Scientist: The target is a cupin type-2 domain-containing protein from Simkania, possibly just one domain of it. The site combines strands near its N-terminus with neighbouring loops, and the binder is a nanobody.

Target sequence: MEKRFHFQAMEWEPIKNKLSIRQVDGKNITILNAQFEKGCLVERHQHANEQVSYVLKGCLKGTVGENEYLLKEGDAILIPPNIPHDWKALEDTITLEVFSPTREKPQFND

Starting nanobody: QVQLVESGGGLVQAGGSLRLSCAASGSISNFSAMGWYRQAPGKQREVVATSFSDGGTKYADSVKGRFTISRDNDKNTVDLQMNNLKPEDTADYYCRAYLLGPGGEPYTYWGQGTQVTVSS

Predicted structure:
Amino acid sequence: MEKRFHFQAMEWEPIKNKLSIRQVDGKNITILNAQFEKGCLVERHQHANEQVSYVLKGCLKGTVGENEYLLKEGDAILIPPNIPHDWKALEDTITLEVFSPTREKPQFND
Amino acid sequence: QVQLVESGGGLVQAGGSLRLSCAASGSISNFSAMGWYRQAPGKQREVVATSFSDGGTKYADSVKGRFTISRDNDKNTVDLQMNNLKPEDTADYYCRAYLLGPGGEPYTYWGQGTQVTVSS
Repeated sequence: MEKRFHFQAMEWEPIKNKLSIRQVDGKNITILNAQFEKGCLVERHQHANEQVSYVLKGCLKGTVGENEYLLKEGDAILIPPNIPHDWKALEDTITLEVFSPTREKPQFND
Repeated sequence: QVQLVESGGGLVQAGGSLRLSCAASGSISNFSAMGWYRQAPGKQREVVATSFSDGGTKYADSVKGRFTISRDNDKNTVDLQMNNLKPEDTADYYCRAYLLGPGGEPYTYWGQGTQVTVSS
């Protein structure tokens, strides 16, 4: 059954300093908005998910693999599975992030 | 398994103060963020205050200057000092914590909540 979401009505989750998200998980895809305050650092990390980062507003600088990128409003980057990447927000920034497969969440014993 | 337990809620007159405490069953230094949400009757939950592992804090505009969040890594607690309380602060208050996985995925924990009622 299809589901409609209105991201603008969703609360931002403050998952770390200067970084908040609002996230929807489907069976095979995760979609989220990320909100970065200027100066936010996302340390170098990697995951098995393929990811697209699309800058809706603002500016990110970072590294994907061994290459540096500057992403401005309207720019997007596809990050292949297991490729290390990091970001720094050069200004207040909002992105659309898409992951496939759906991002894993831990199972709790309750 | 991390458990979060809130305490300190109750009935207070407008202008008064309360201190909420959230005790974790494990080390809070592993959480990227830990803080307080509230939900008033008939309203959506909202973020009230957040303490980040790097020492930063963030507050909802409606509570700035009145509420102060603090953490104690030795006691594994995060407290919310609520001063100059108003009837609109009446809500269930929930402790919430975030743990970032190796790939950046956020894992979340909730407490059971504690009720705050502010009478005029």

Numbering runs sequentially along each chain, with no antibody scheme. How do the two meet?

Colleague: The nanobody's CDRs and part of its framework lie along the target stretch from Glu13 to Asn17, and CDR3 also reaches target Arg103. All structures and outcomes here are model predictions, so experiments could show something different.

Scientist: Is P102F, in CDR3, tolerated without loss of affinity?

Colleague: No, predicted affinity falls. Binder Pro102 only grazes target His45 and Gln46, and phenylalanine just brushes His45. Elsewhere, binder Lys58 loses its salt bridge to target Glu37, and binder Tyr98 loses some packing. The proline may matter mainly for loop shape.

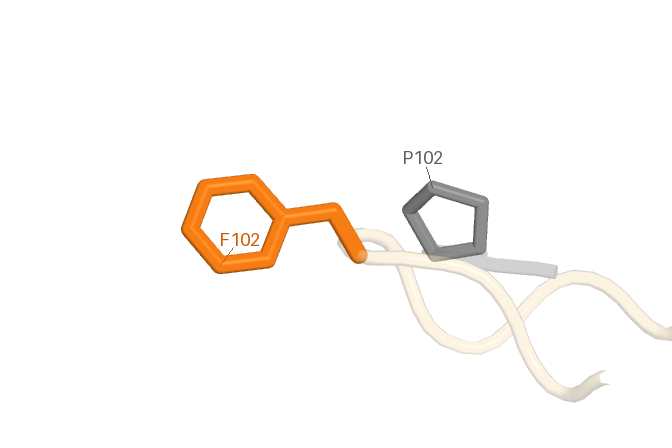
P102F, with no target residue near enough to draw; close-ups show old side chains in gray, new ones in orange and target residues in blue. In every panel, a dashed line is a polar contact in that particular model; the text counts only contacts that most of the models share.

Scientist: Would you expect G103M/G104P to help the binder engage the target?

Colleague: No, it should hinder engagement severely, and no reliable pose emerges. Originally, binder Gly103 skims the target's His45 loop, while the Gly104 backbone hydrogen-bonds to target Arg103. Added bulk or stiffness could disrupt this turn, but neither mutation can be singled out.

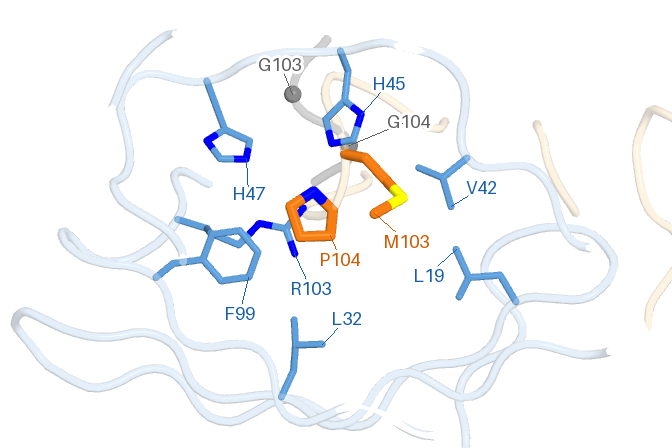
G103M/G104P laid onto the earlier pose, near target Val42, His45, His47 and Arg103.

Scientist: Does G104F raise, lower or preserve binding?

Colleague: It raises predicted binding and becomes the best design so far. Binder Phe104 keeps the backbone hydrogen bond to target Arg103 and adds packing against target Lys16, Val42 and His45. Binder Gly103 now bonds to that arginine too. The ring seems to fill space that glycine leaves empty.

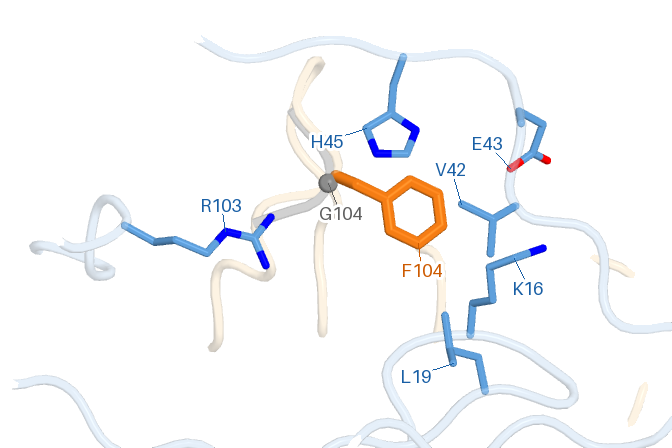
G104F among target Lys16, Leu19, Val42, His45 and Arg103.

Scientist: With Phe104 carried forward, is F52Q/Y98L tolerated?

Colleague: No, the predicted loss is large, and the binder has no dependable placement. Its Phe52, in CDR2, normally covers target Pro14, Lys16 and Asn17, while its Tyr98, in CDR3, lies against target Glu13, Pro14 and Ile15. Removing both rings probably strips that strand of cover, though their shares are unclear.

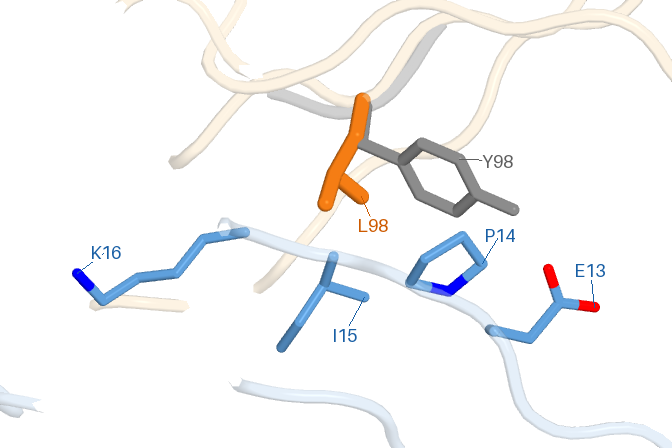
Y98L laid onto the earlier pose, beside target Glu13, Pro14, Ile15 and Lys16.

Scientist: Would you expect L100G to help?

Colleague: No, it should hinder engagement greatly. Binder Leu100, in CDR3, rests on target Ile15 and Lys16, whereas glycine holds no lasting contact. The pose moves and the salt bridge to target Glu37 goes, suggesting that leucine helps seat the binder.

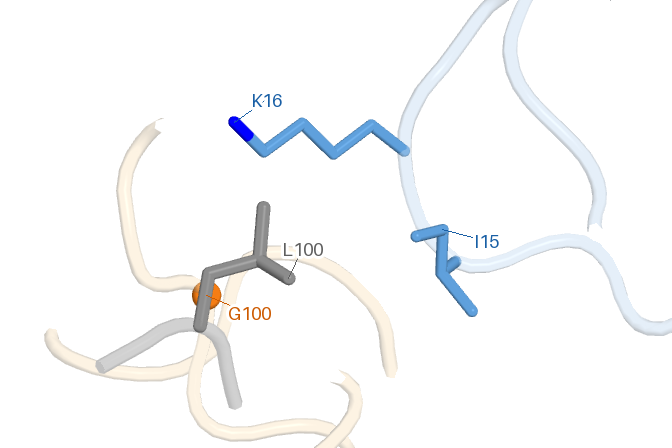
L100G beside target Ile15 and Lys16.

Scientist: Does G103R raise, lower or preserve binding?

Colleague: It lowers predicted binding. The binder's new arginine keeps the backbone bond to the target's own Arg103 and adds packing on target His47, but binder Thr50 leaves target Pro14. The turn may accommodate a side chain only at a cost elsewhere.

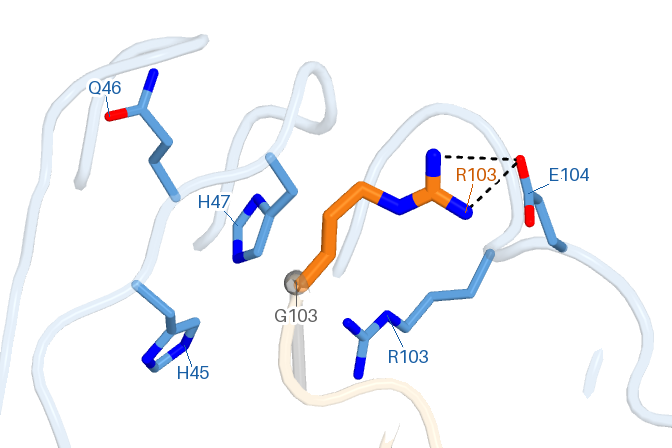
G103R near target His45, Gln46, His47 and Arg103.

Scientist: Is F52S tolerated without loss of affinity?

Colleague: No, predicted affinity drops sharply, with no credible pose. Serine is presumably too small and polar to replace the binder's ring over target Pro14, Lys16 and Asn17. This round shows that replacing Phe52 alone can be enough.

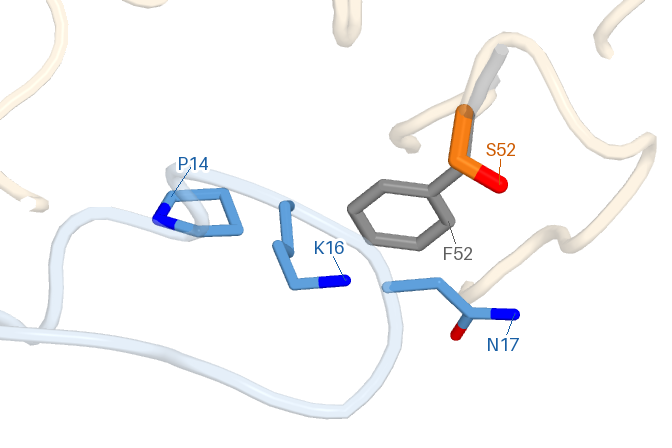
F52S laid onto the earlier pose, beside target Pro14, Lys16 and Asn17.

Scientist: Would you expect L100V to help engagement?

Colleague: No, it should hinder it badly, and the predicted placement becomes unreliable. Valine is still hydrophobic, but it is shorter and branches next to the backbone, so it may not reproduce leucine's fit against target Ile15 and Lys16.

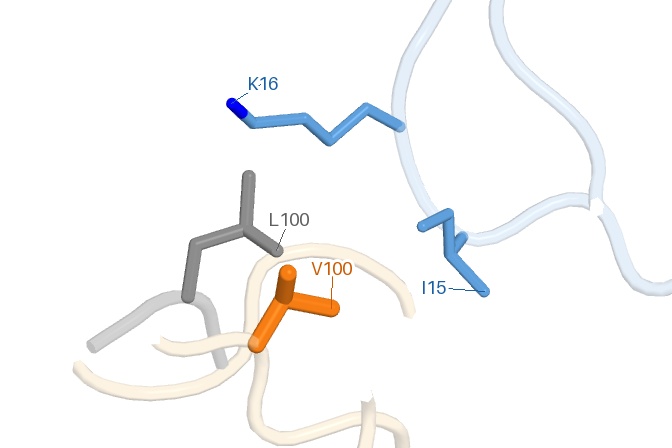
L100V beside target Ile15 and Lys16.

Scientist: What does D54G, in CDR2, do to binding?

Colleague: It lowers predicted binding substantially. Binder Asp54 hydrogen-bonds to target Asn17 and packs against it, while glycine makes no stable contact. Binder Ser32, in CDR1, also loses its packing on target Lys16. The carboxylate likely secures this edge of the interface.

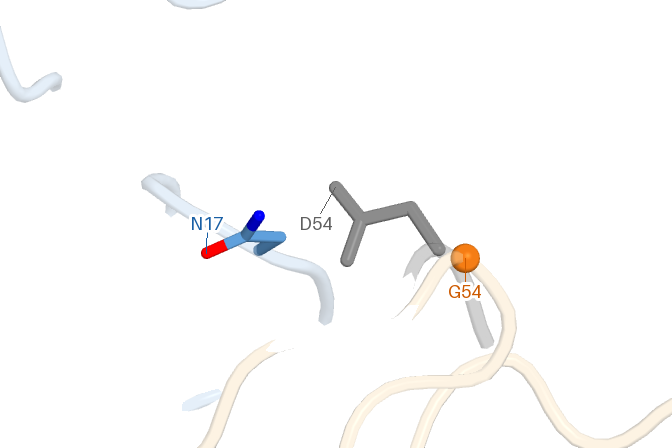
D54G beside target Asn17.

Scientist: Is E105S, in CDR3, tolerated?

Colleague: No, predicted affinity declines. Binder Glu105 hardly meets target Arg103, whereas serine packs against it and hydrogen-bonds to the backbone of target Glu104. Those gains don't explain the result, though losing a negative charge near the arginine might.

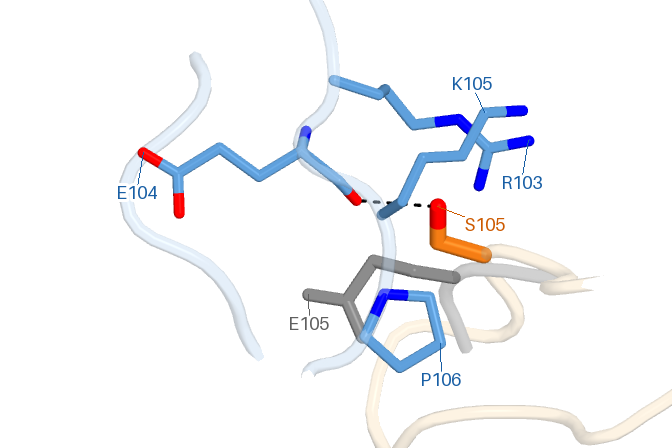
E105S near target Arg103, Glu104, Lys105 and Pro106.

Scientist: Would you expect G103N to help?

Colleague: No, it should hinder engagement. Asparagine trades the binder glycine's bond to target Arg103 for one to the backbone of target Gln46, and leans on target His47. Meanwhile, binder Ser32, Thr50 and Tyr98 all lose packing along the target strand. As with arginine, local gains seem to cost contacts elsewhere.

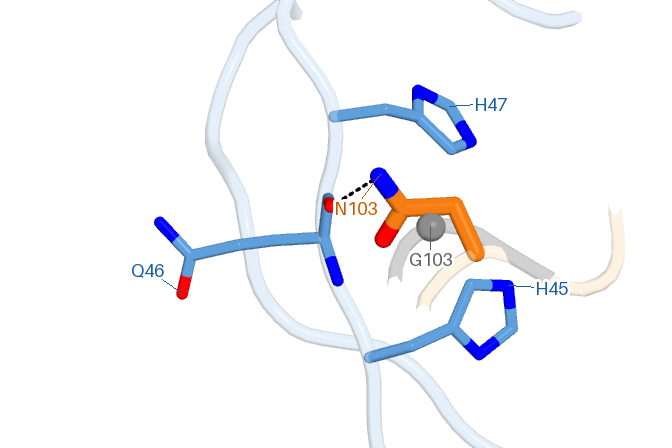
G103N beside target His45, Gln46 and His47.

Scientist: Does F52D raise, lower or preserve binding?

Colleague: It lowers predicted binding drastically, leaving no trustworthy pose. Aspartate might seem a partner for target Lys16, but it gives up the binder's broad ring over Pro14, Lys16 and Asn17. Together with serine, it suggests a need for nonpolar surface here.

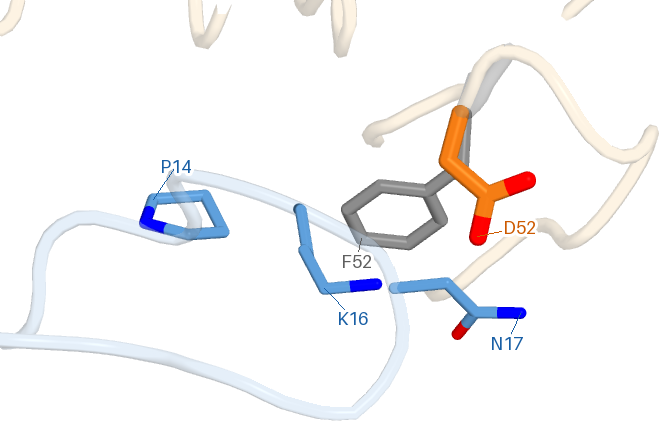
F52D laid onto the earlier pose, near target Pro14, Lys16 and Asn17.

Scientist: Is F104A tolerated without loss of affinity?

Colleague: No, much of the predicted affinity is lost. Binder Ala104 still touches target His45 and keeps the backbone bond to target Arg103, but no longer reaches Lys16 or Val42. Binder Gly103 also loses its hydrogen bond. This supports the idea that the ring's bulk drives the earlier gain.

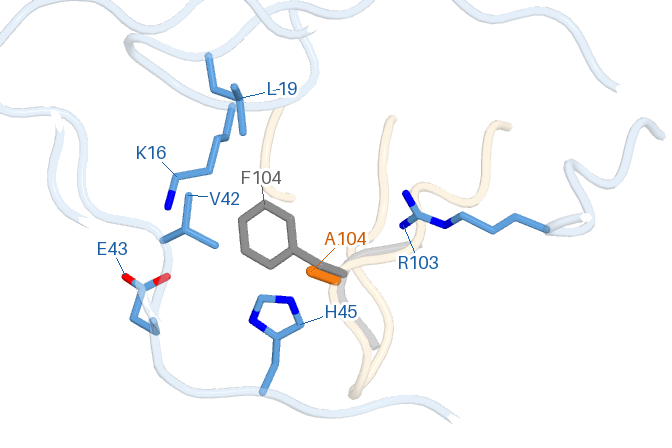
F104A among target Lys16, Leu19, Val42, His45 and Arg103.

Scientist: Would you expect Y98F to help?

Colleague: Yes, it should help, and it gives the best design so far. Binder residue 98 loses its hydrogen bond and packing with target Glu13 but stays on Pro14 and Ile15. Binder Ala33 and Val47 gain packing on Ile15 and Pro14, respectively, although the salt bridge to target Glu37 goes and binder Leu100 leaves Ile15. Without its hydroxyl, the ring may suit this nonpolar patch better.

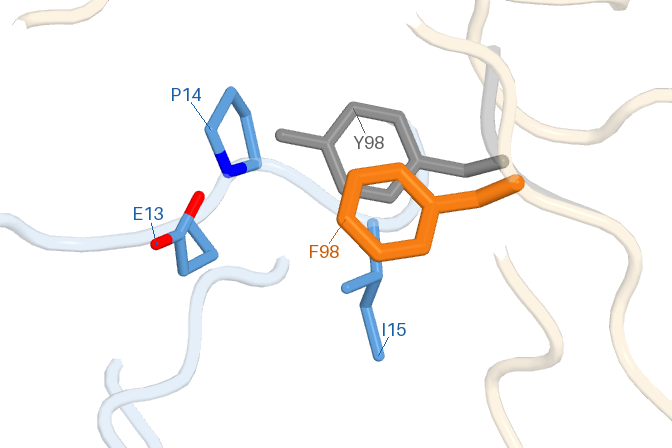
Y98F beside target Glu13, Pro14 and Ile15.

Scientist: With Phe98 and Phe104 in place, does L100I raise, lower or preserve binding?

Colleague: It lowers predicted binding steeply. Binder Leu100 now packs against target Lys16, while isoleucine contacts Ile15 instead. The two are the same size, so shape probably matters: like valine, isoleucine branches beside the backbone.

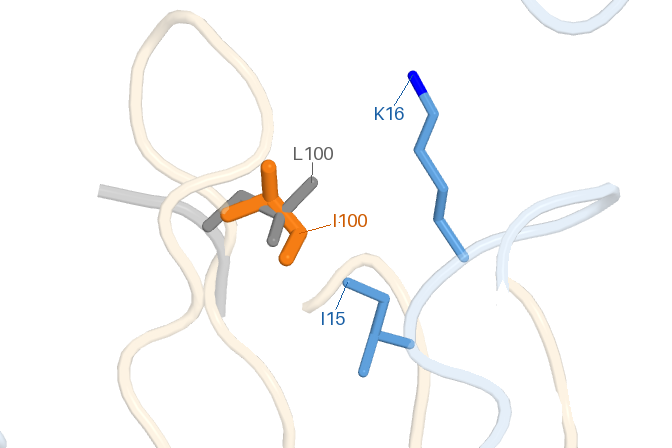
L100I beside target Ile15 and Lys16.

Scientist: Is E105H tolerated?

Colleague: No, the predicted loss is large. Histidine turns the binder glutamate's glancing contact with target Arg103 into packing and a hydrogen bond, but binder Phe104 comes away from target Lys16 and His45. That may outweigh the gains, and as with serine, the negative charge is gone.

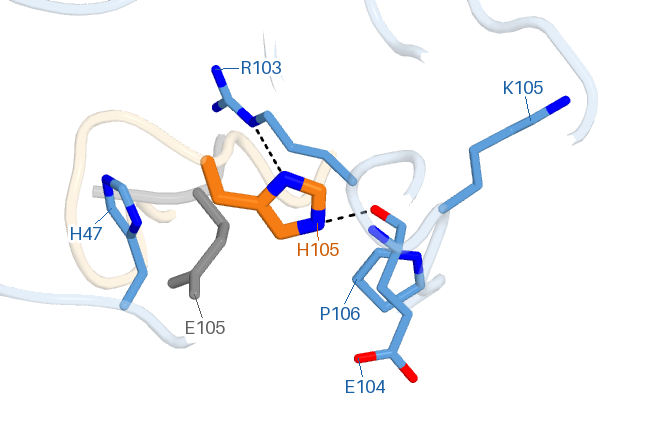
E105H near target His47, Arg103, Glu104 and Lys105.

Scientist: Would you expect G103S/F104L to help engagement?

Colleague: No, it should hinder it strongly. Binder Ser103 swaps the bond to target Arg103 for one to the backbone of target Gln46, and touches His47. Binder Leu104 keeps its backbone bond and its packing on target Val42, but misses Lys16, Leu19 and His45, which phenylalanine reaches. Either mutation could contribute.

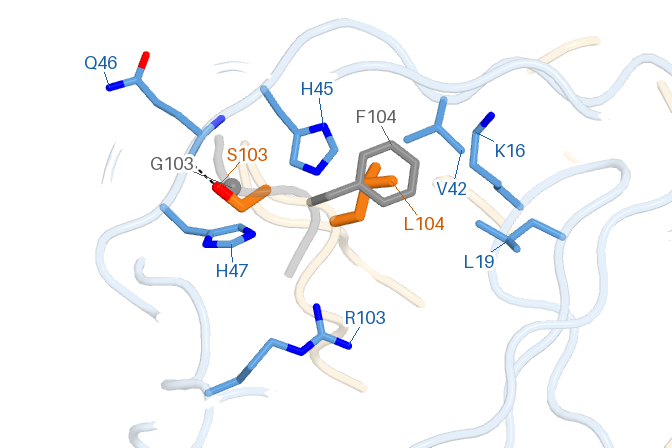
G103S/F104L among target Lys16, Leu19, Val42, His45, Gln46 and Arg103.

Scientist: Does P106I/T108G, in CDR3, raise, lower or preserve binding?

Colleague: It raises predicted binding, making this the best design so far. Binder Pro106 packs on target Ile15, while isoleucine spans Ile15 and Ile21. Binder residue 108 has only marginal contact either way. Binder Gln44 gains a hydrogen bond to the backbone of target Ala9, binder Phe98 reaches target Glu13, and the salt bridge to target Glu37 returns. Wider hydrophobic cover is a plausible reason, but the credit belongs to the pair.

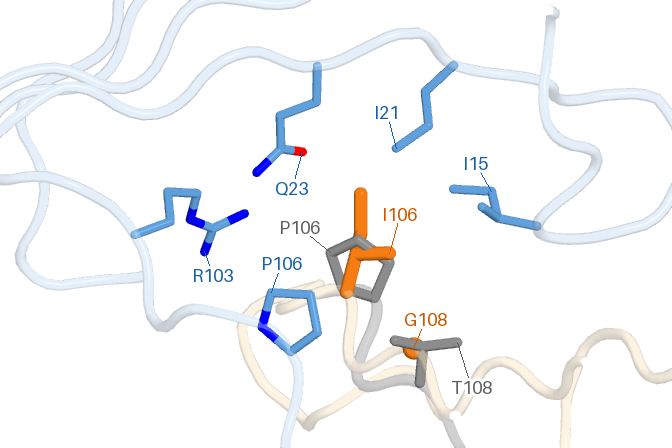
P106I/T108G near target Ile15, Ile21, Gln23, Arg103 and Pro106.

Scientist: Keeping that pair, is F98L tolerated without loss of affinity?

Colleague: No, predicted affinity falls. Binder Leu98 retains target Glu13 and Ile15 but loses Pro14. Despite some new packing elsewhere, the binder's backbone bonds from Val47 to target Glu11 and from Gly103 to target Arg103 disappear. A flat ring seems to cover this strand better.

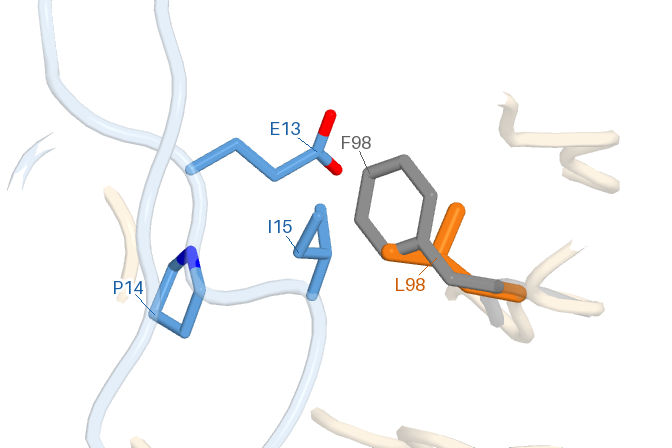
F98L beside target Glu13, Pro14 and Ile15.

Scientist: Which design comes out best overall?

Colleague: The one carrying Y98F/G104F/P106I/T108G. It is predicted to bind far better than the start, with a confidently modelled interface.

Final sequence: QVQLVESGGGLVQAGGSLRLSCAASGSISNFSAMGWYRQAPGKQREVVATSFSDGGTKYADSVKGRFTISRDNDKNTVDLQMNNLKPEDTADYYCRAFLLGPGFEIYGYWGQGTQVTVSS

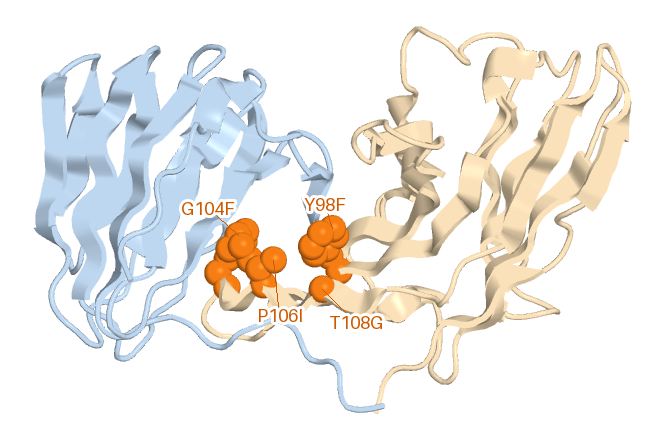
The final complex, with the target pale blue, the binder pale orange and side chains that differ from the start as orange spheres.

Scientist: So what does this target want from a binder?

Colleague: The predictions favor well-fitted hydrophobic cover along target Pro14 to Lys16, from binder Phe52, Phe98 and Leu100. They also favor a large ring at binder position 104, reaching target Lys16, Leu19, Val42 and His45. Ile106 extends the cover to target Ile21, though its benefit is seen only together with Gly108.

Around that core, they favor binder Asp54 bonding to target Asn17, and Pro102, Gly103 and Glu105 in the CDR3 turn beside target Arg103. Binder Tyr37 and Arg96 hold target Glu13 with a hydrogen bond and a salt bridge, but no round tests them.

They disfavor small polar residues at binder position 52, glycine or branching next to the backbone at 100, side chains at 103, and smaller replacements for the rings at 98 and 104. New hydrogen bonds from positions 103 and 105 accompany weaker predicted binding, so an added contact has to be weighed against what the rest of the interface loses.